Mutational analysis of a nanobody designed against a PaaI family thioesterase

The target is a PaaI family thioesterase from Dadabacteria bacterium.

Target sequence: MIKEVENVLSGFPGYNCFACGPHNEHGLRLKFFHDQETDEVFTTISTEEHFCGWPGIVHGGVQCALVDEVSFWAMFNETRKIAFTAKIEIAYMKKVPSGTILDVRAKIREIRGRRVEVDSVIRDEDGAELVSAAVTYVFPRKETLRQILGPELLSEEFLQYVRD

Starting nanobody, numbered sequentially along the chain: EVQLVESGGGLVQAGGSLRLSCAASGRIDIVFNLGWFRQAPGKERTFVARISTRKGKTYYADSVKGRFTISRDNAKNTVYLQMNSLKPEDTAIYYCAAFLGPTSTTNAAYWGQGTQVTVSS

The two are predicted to dock like this:
């Protein structure tokens, strides 16, 4: 069964994520889905020319943002807790031309303590692997989050997504 | 939340033609490929034809190349399978399927109810 992963964070004040913010007019506005049979989280996108690095080729940083975001939602779909990206290890195996229809998906490899390891891949329409990544997330403590985000985001509603 | 409804099945003599339709509704914006599969009595479901939703690229099983044509009407969100020169071995239940990723690396996420095609000698 395929279920949409609800972006419960998009309603918070100041939320304007480049990758998944639904109202970021300069962003990717990604939506995510969970395949309950494979336990993967995925999104589909075809990037426009203004996201290129070299002419006609999607910028490597945009490719990195894709694997980070799908990995975050794979982690969040399971844990329901906010985490910061601690490390991205990414391999650019084949070029990604602008306008290529991309399948971007991730699966949790391991949850250990306050760390989550997520594997992700970008494939083209034919299933060829273009990019692969391993992403590490760390659950911040409440005091660290308060210091970084400020007190206005620490409402009771927001704190339900913070791990003690 | 993609729904697929097939129509157009029936009984036809060998050498004849049928046109199957698959009406798609719901979250069609996330569908990578639409295709047709068939299941003969006592056999596993097998691939027939598919069309990609953005580029319109078509792909056919060897057993139907030159006889079957898949096409899509984007305005109606409908996929067609024109079946010509039908043979008794084409007798099967024909299913419409939707894929949310590459067909080589993902399973079909949504299936129609199927429509029976029977080809008599």
């Amino acid at each position: 069964m395929i279920k949409e992963v609800e972006n419960v964070l998009s309603g918070f004040p100041g939320y304007n994520c480049f990758a998944c913010g639904p109202h970021n007019e300069h962003g990717l506005r990604l939506k995510f889905f969970h395949d309950q049979e494979t336990d993967e989280v995925f999104t589909t996108i075809s990037t426009e020319e203004h996201f290129c690095g070299w002419p006609g080729i999607v910028h490597g940083g945009v490719q990195c943002a894709l694997v980070d975001e799908v990995s975050f939602w794979a982690m969040f779909n399971e844990t329901r807790k906010i985490a910061f990206t601690a490390k991205i290890e990414i391999a650019y195996m084949k070029k990604v031309p602008s306008g290529t229809i991309l399948d971007v998906r991730a699966k949790i490899r391991e949850i250990r303590g306050r760390r989550v390891e997520v594997d992700s891949v970008i494939r083209d329409e034919d299933g060829a692997e273009l990019v692969s990544a391993a992403v590490t997330y760390v659950f911040p403590r409440k005091e660290t989050l308060r210091q970084i985000l400020g007190p206005e985001l620490l409402s009771e509603e927001f704190l339900q997504y913070v791990r003690d | 939340e993609v729904q697929l409804v097939e129509s157009g099945g029936g009984l036809v003599q060998a050498g004849g033609s049928l046109r199957l339709s698959c009406a798609a509704s719901g979250r069609i914006d996330i569908v990578f490929n639409l295709g047709w599969f068939r299941q003969a009595p006592g056999k596993e479901r097998t691939f027939v034809a598919r069309i990609s939703t953005r580029k319109g690229k078509t792909y056919y099983a060897d057993s139907v190349k030159g006889r079957f044509t898949i096409s899509r009407d984007n305005a109606k969100n409908t996929v067609y399978l024109q079946m010509n020169s039908l043979k008794p071995e084409d007798t099967a239940i024909y299913y419409c399927a939707a894929f949310l990723g590459p067909t080589s690396t993902t399973n079909a996420a949504y299936w129609g109810q199927g429509t029976q095609v029977t080809v008599s000698s």

All structures and binding effects described here are inferred by computation, and none has been measured.

The first round introduces L100V+G101A into CDR3 of the binder, where L100 rests against target I2 and F42, and G101 only grazes target D103 and R105. With these mutations the predicted interaction is reinforced, and the variant becomes the parent, the design on which further mutations are made. The pose shifts: V100 lies against target F33 and F42 and forms a backbone hydrogen bond with target T44, while A101 also meets F42. The added methyl group and the new seating of the loop may both help, although their contributions cannot be separated.

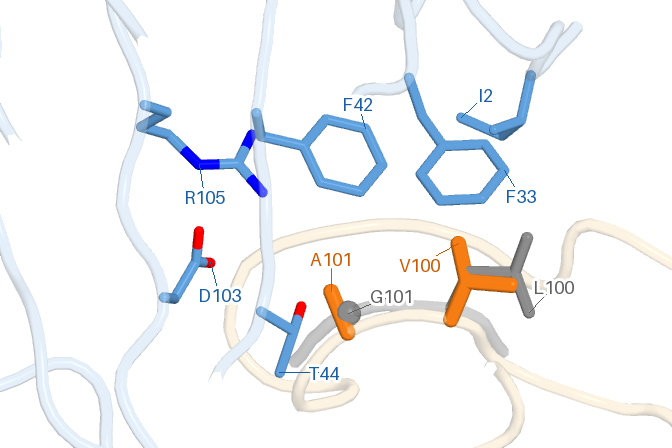
L100V+G101A near target F33, F42 and T44, with the old binder laid onto the new pose, old side chains in gray, new ones in orange and target residues in blue. Dashes in these pictures mark polar contacts in a single prediction; the discussion ignores those that don't recur across predictions.

The second round tests A108Y+A109W, further along CDR3. Binder A108 scarcely reaches target I2, whereas A109 sits against it. The computed verdict is that binding worsens, and the parent is retained. The variant cannot be placed on the target with confidence. Two bulky aromatic side chains may need more room than the surface around I2 offers.

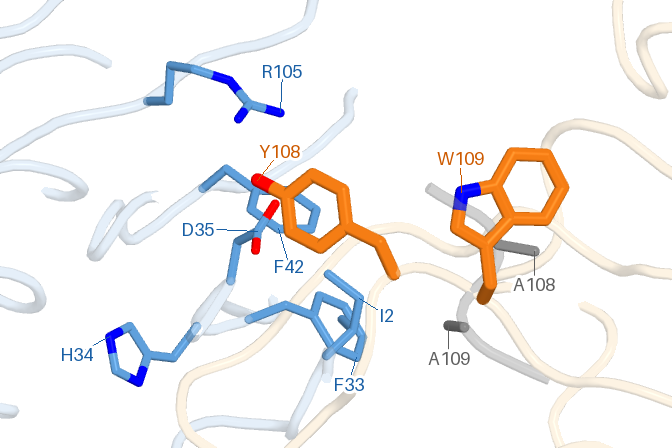
A108Y+A109W near target I2, F33 and D35, with the variant laid onto the parent's pose.

The third round makes A101V+T105D in CDR3. Binder A101 contacts target F42, while T105 lies against target D103, hydrogen-bonds to it and makes a backbone hydrogen bond with target R105. Judged against the parent, the pair confers greatly diminished predicted binding and is discarded. No reliable pose emerges. A branched valine could crowd F42, and an aspartate could be repelled by D103, so either mutation might be responsible.

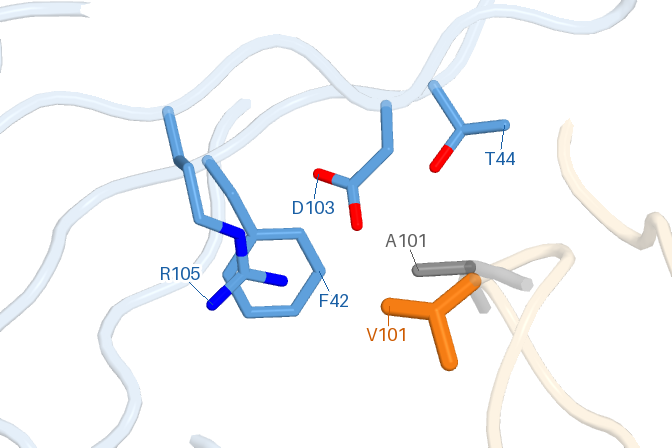
A101V beside target F42, T44, D103 and R105.

The fourth round combines F32Y+V100L. In CDR1, binder F32 lies across target T44 and I101; in CDR3, V100 touches target F33 and F42 and hydrogen-bonds through the backbone to T44. These mutations are expected to raise affinity, and the variant becomes the parent. Both new residues keep the same partners. Elsewhere, binder S52 hydrogen-bonds to target E125, binder K57 forms a salt bridge with target D126 and binder P102 meets T44, while binder T105 draws away from target D103. The restored leucine may fill the aromatic patch better in the shifted pose, but the tyrosine could equally account for the gain.

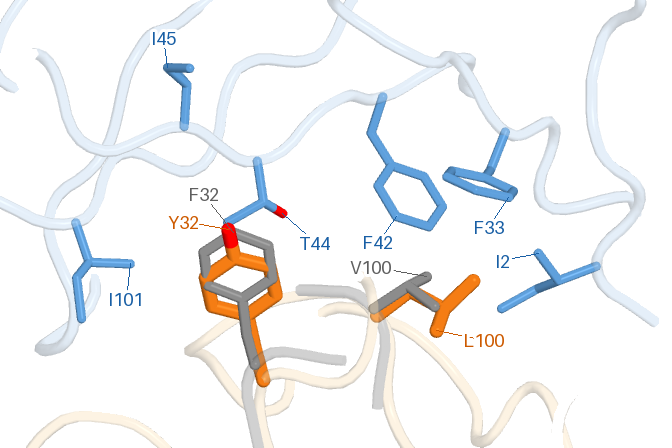
F32Y+V100L with target F33, F42, T44 and I101.

The fifth round examines T103N alone. This CDR3 threonine hydrogen-bonds to target D103 and leans on target E125. The mutation leaves the modelled interaction essentially undisturbed, and the parent stays. Asparagine reproduces both contacts, which suggests that the two small polar side chains serve about equally well here.

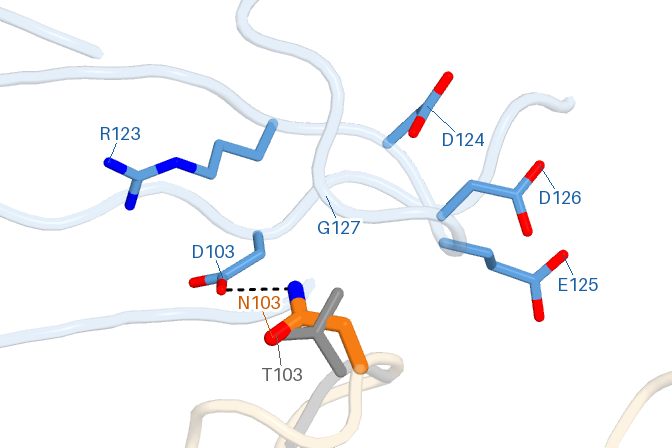
T103N among target D103, R123 and E125.

The sixth round turns to CDR2 with S52V, replacing a serine that hydrogen-bonds to target E125. The predicted verdict is poorer binding, so the mutation is dropped. Valine has no hydroxyl to offer the carboxylate and only brushes target I101 and E125. Other contacts also lapse: binder R54 leaves target I101, P102 leaves target T44, and T103 leaves target E125. The cost probably reflects this wider loosening as well as the missing hydrogen bond.

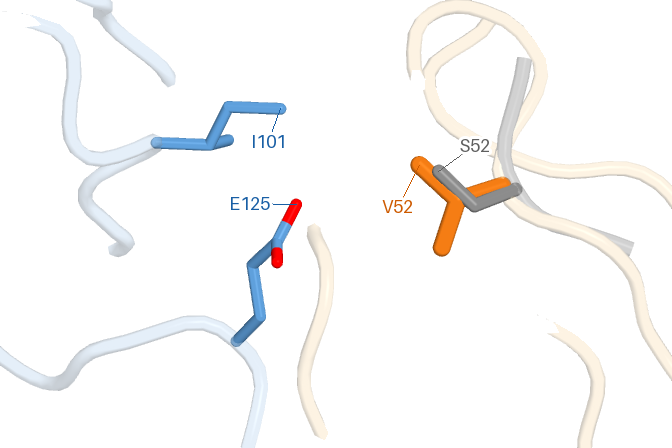
S52V next to target I101 and E125.

The seventh round pairs R54H+P102G. Binder R54, in CDR2, rests on target I101, and P102, in CDR3, nestles among target T44, I101, D103 and E125. Relative to the parent, predicted binding is sharply diminished, and the pair is rejected. The variant has no dependable binding mode. Glycine removes the proline ring and frees the backbone, which plausibly unsettles the loop, though histidine's shorter reach at position 54 may contribute.

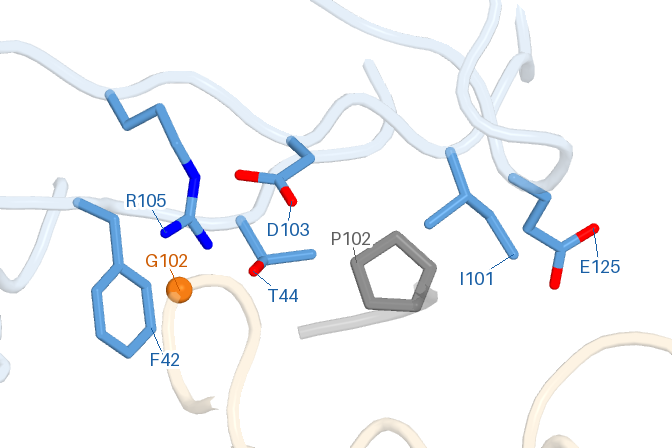
P102G near target T44, I101, D103 and E125, with the variant laid onto the parent's pose.

The eighth round introduces I30R+L100Q. Binder I30, in CDR1, and L100, in CDR3, both touch target F33, and L100 also contacts target F42 and makes the backbone hydrogen bond with target T44. The mutations are expected to lower affinity severely and are not kept. The position of the binder becomes uncertain. A likely explanation is that charged and polar groups replace hydrocarbon on an aromatic patch, where they would shed water with little compensation.

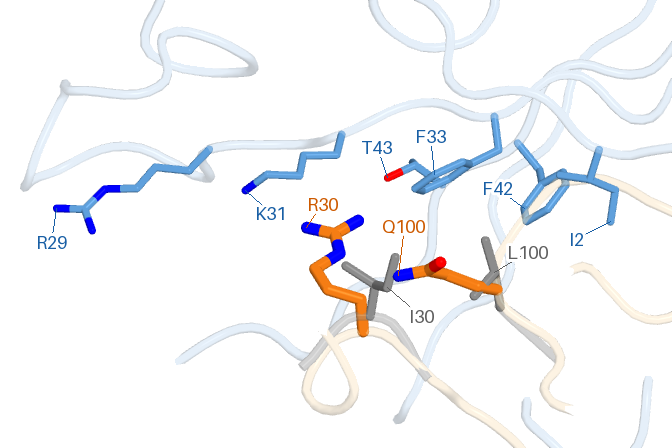
I30R+L100Q near target K31, F33 and F42, with the variant laid onto the parent's pose.

The ninth round tests I30F+T106Y. Binder I30 sits on target F33, while T106, in CDR3, has no consistent partner. Owing to these mutations the predicted interaction is undermined, and the parent stands. F30 touches target K31 as well as F33, and Y106 lies against target D103 and R105 while hydrogen-bonding to D103 and target R123. Binder T103, however, loses its hydrogen bond with D103. The tyrosine may compete with its own loop for this site, but the contacts do not clearly explain the decline.

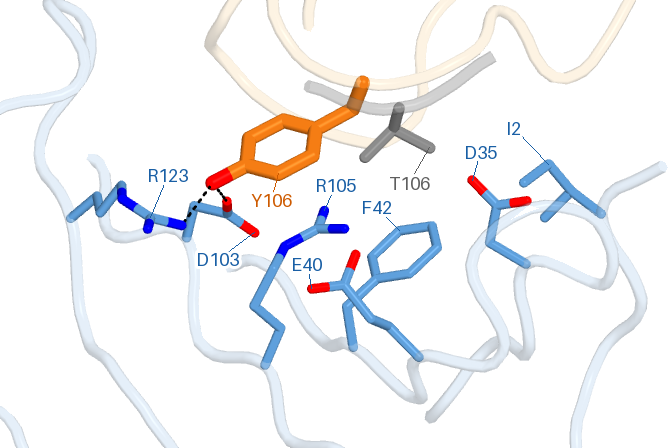
T106Y with target D103, R105 and R123.

The tenth round makes T105Y+A109L in CDR3. In the current parent, binder T105 has no lasting contact with the target, and A109 adjoins target I2. The computed verdict is much worse binding, and the variant is set aside. No trustworthy pose is found. As in the second round, enlarging A109 accompanies a loss, consistent with limited space near I2, although on both occasions a new tyrosine could be at fault.

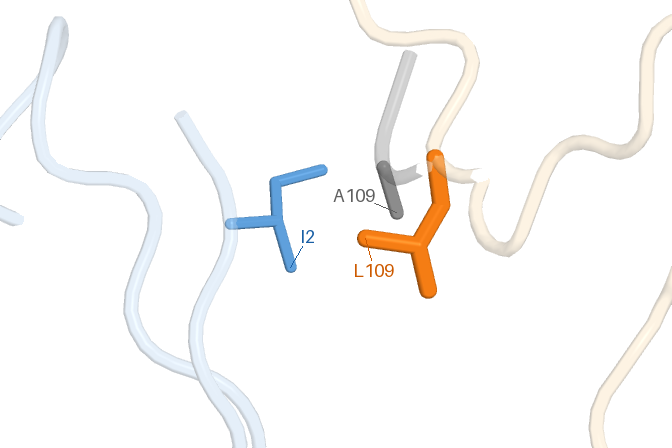
A109L beside target I2.

The eleventh round shortens two side chains with I30V+R54S. Binder I30 contacts target F33, and R54 contacts target I101. Compared with the parent, the pair confers diminished predicted binding and is not carried forward. V30 still reaches F33, but S54 makes only glancing contact with target I101 and E125. Binder K55 leaves I101 for a salt bridge with E125, and binder S52 loses its hydrogen bond to that glutamate. Reduced coverage of I101 is a plausible cause, though the smaller valine may share the responsibility.

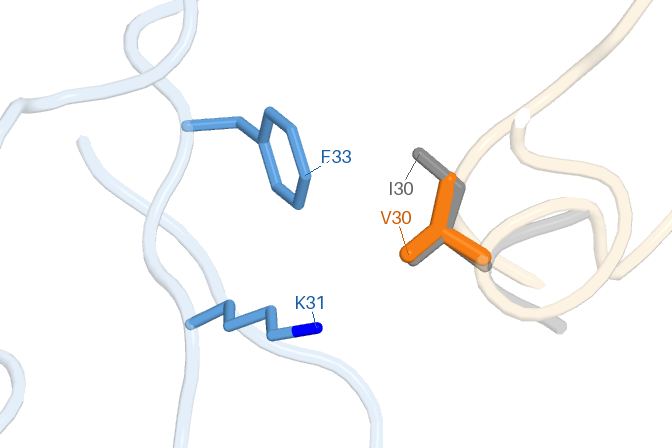
I30V near target K31 and F33.

The twelfth round makes the single mutation A101D, at the CDR3 alanine that touches target F42. It is expected to lower affinity drastically, and the parent is kept. The complex can no longer be modelled with confidence. Here the effect belongs to one residue: a carboxylate confined between the F42 ring and the acidic target D103 would probably be both poorly solvated and repelled.

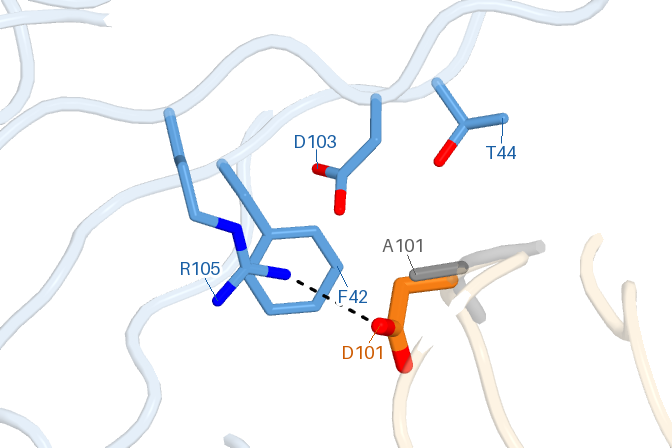
A101D among target F42, T44, D103 and R105.

The thirteenth round combines A101S+T103L in CDR3. Binder A101 meets target F42, while T103 hydrogen-bonds to target D103 and lies against target E125. With this pair the modelled interaction is reinforced, and the variant becomes the parent. S101 keeps the F42 contact and now hydrogen-bonds to D103, while L103 rests on D103 and target R123. The serine appears to take over the threonine's polar role, leaving leucine to cover the hydrocarbon portion of R123, though neither mutation is tested alone. Binder S52 loses its hydrogen bond to E125, so that bond seems dispensable in this setting.

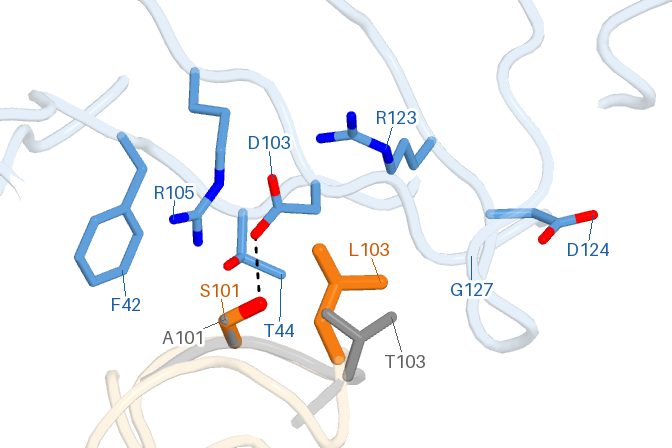
A101S+T103L with target F42, D103 and R123.

The fourteenth round tests T106S, at a CDR3 position without a stable target contact. The predicted verdict is improved binding, and this variant becomes the parent. S106 only skims target R105, so the contacts do not account for the gain. Removing the threonine methyl group may let the loop settle more comfortably.

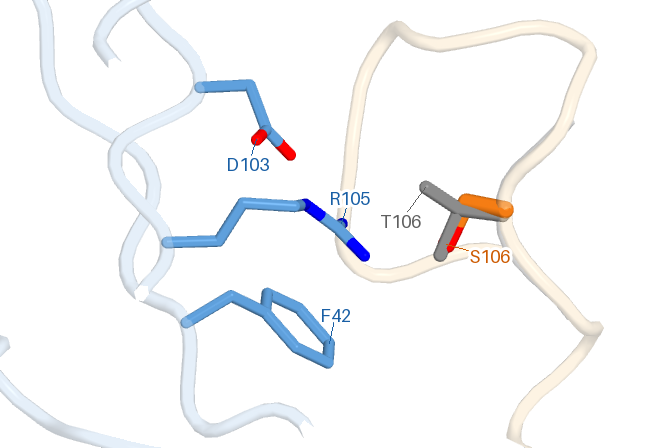
T106S near target F42, D103 and R105.

The fifteenth round introduces L100F+S101R in CDR3. Binder L100 lies on target F33 and F42, with its backbone hydrogen bond to target T44, and S101 touches F42 and hydrogen-bonds to target D103. Measured against the parent's prediction, the pair confers far weaker binding and is discarded. No convincing pose remains. Although phenylalanine is hydrophobic and arginine could in principle pair with D103, one or both are probably too large for this closely fitted stretch.

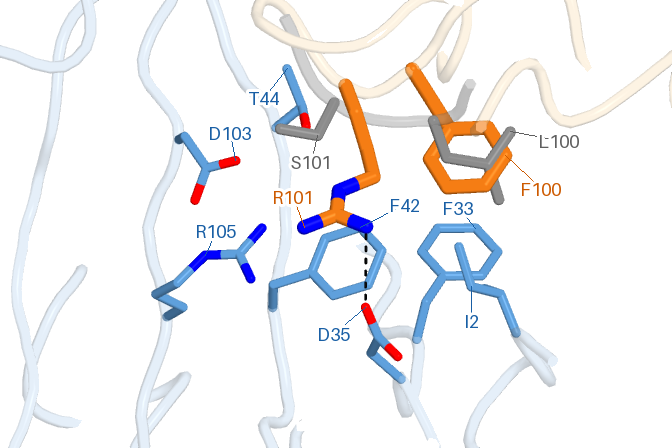
L100F+S101R among target F33, F42, T44 and D103.

The sixteenth round makes I28T+K55R. Binder I28, in CDR1, has no persistent target contact, and K55, in CDR2, rests on target I101. The mutations are expected to lower affinity substantially, and the parent is retained. T28 still has no steady partner, while R55 turns to target E125 and forms a salt bridge. Binder L103 and N107 find new neighbours, but the salt bridge from binder K57 to target D126 disappears, as do the contacts of binder P102 with target T44 and binder N107 with target D35. Leaving I101 may unsettle the interface, although an effect of T28 on the shape of CDR1 cannot be excluded.

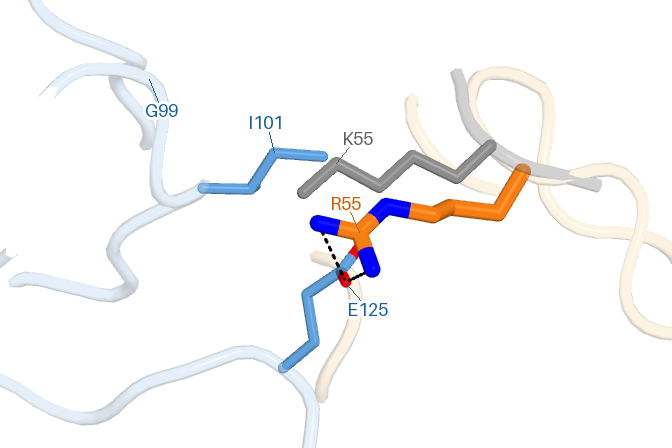
K55R near target G99, I101 and E125.

The best design overall is the one from the fourteenth round, which differs from the start by F32Y+G101S+T103L+T106S, position 100 having returned to leucine. Its predicted binding is far better than that of the starting nanobody, and its modelled interface is of moderate confidence.

Final sequence: EVQLVESGGGLVQAGGSLRLSCAASGRIDIVYNLGWFRQAPGKERTFVARISTRKGKTYYADSVKGRFTISRDNAKNTVYLQMNSLKPEDTAIYYCAAFLSPLSTSNAAYWGQGTQVTVSS

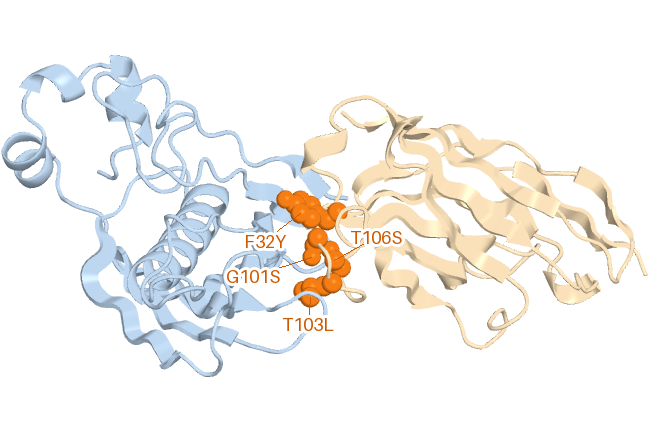
The whole final complex, with the target in pale blue, the binder in pale orange and the side chains that differ from the start as orange spheres.

The predictions favor a binder that covers the target's exposed strands with closely fitting side chains. Target F33 and F42 are best served by medium-sized aliphatic residues, binder I30 and L100, with a backbone hydrogen bond from position 100 to target T44. Binder position 101 suits a small, uncharged residue, with serine able to reach target D103. P102 sits centrally and L103 extends to target R123, while the small S106 and A109 are favored further along CDR3. Target I101 is covered by the ring of binder Y32 and the long side chains of R54 and K55. At the margins, binder R27 and K57 pair with target E4 and D126, and binder N107 hydrogen-bonds to target D35 and E37.

The clearest things to avoid, each tested alone, are aspartate at binder position 101 and valine at 52. Paired mutations argue more tentatively against polar residues facing F33, added bulk at 100, 101 or 109, removal of the proline at 102, and changes that uncover target I101. New hydrogen bonds or salt bridges do not in themselves improve predicted binding when they come at the expense of established contacts.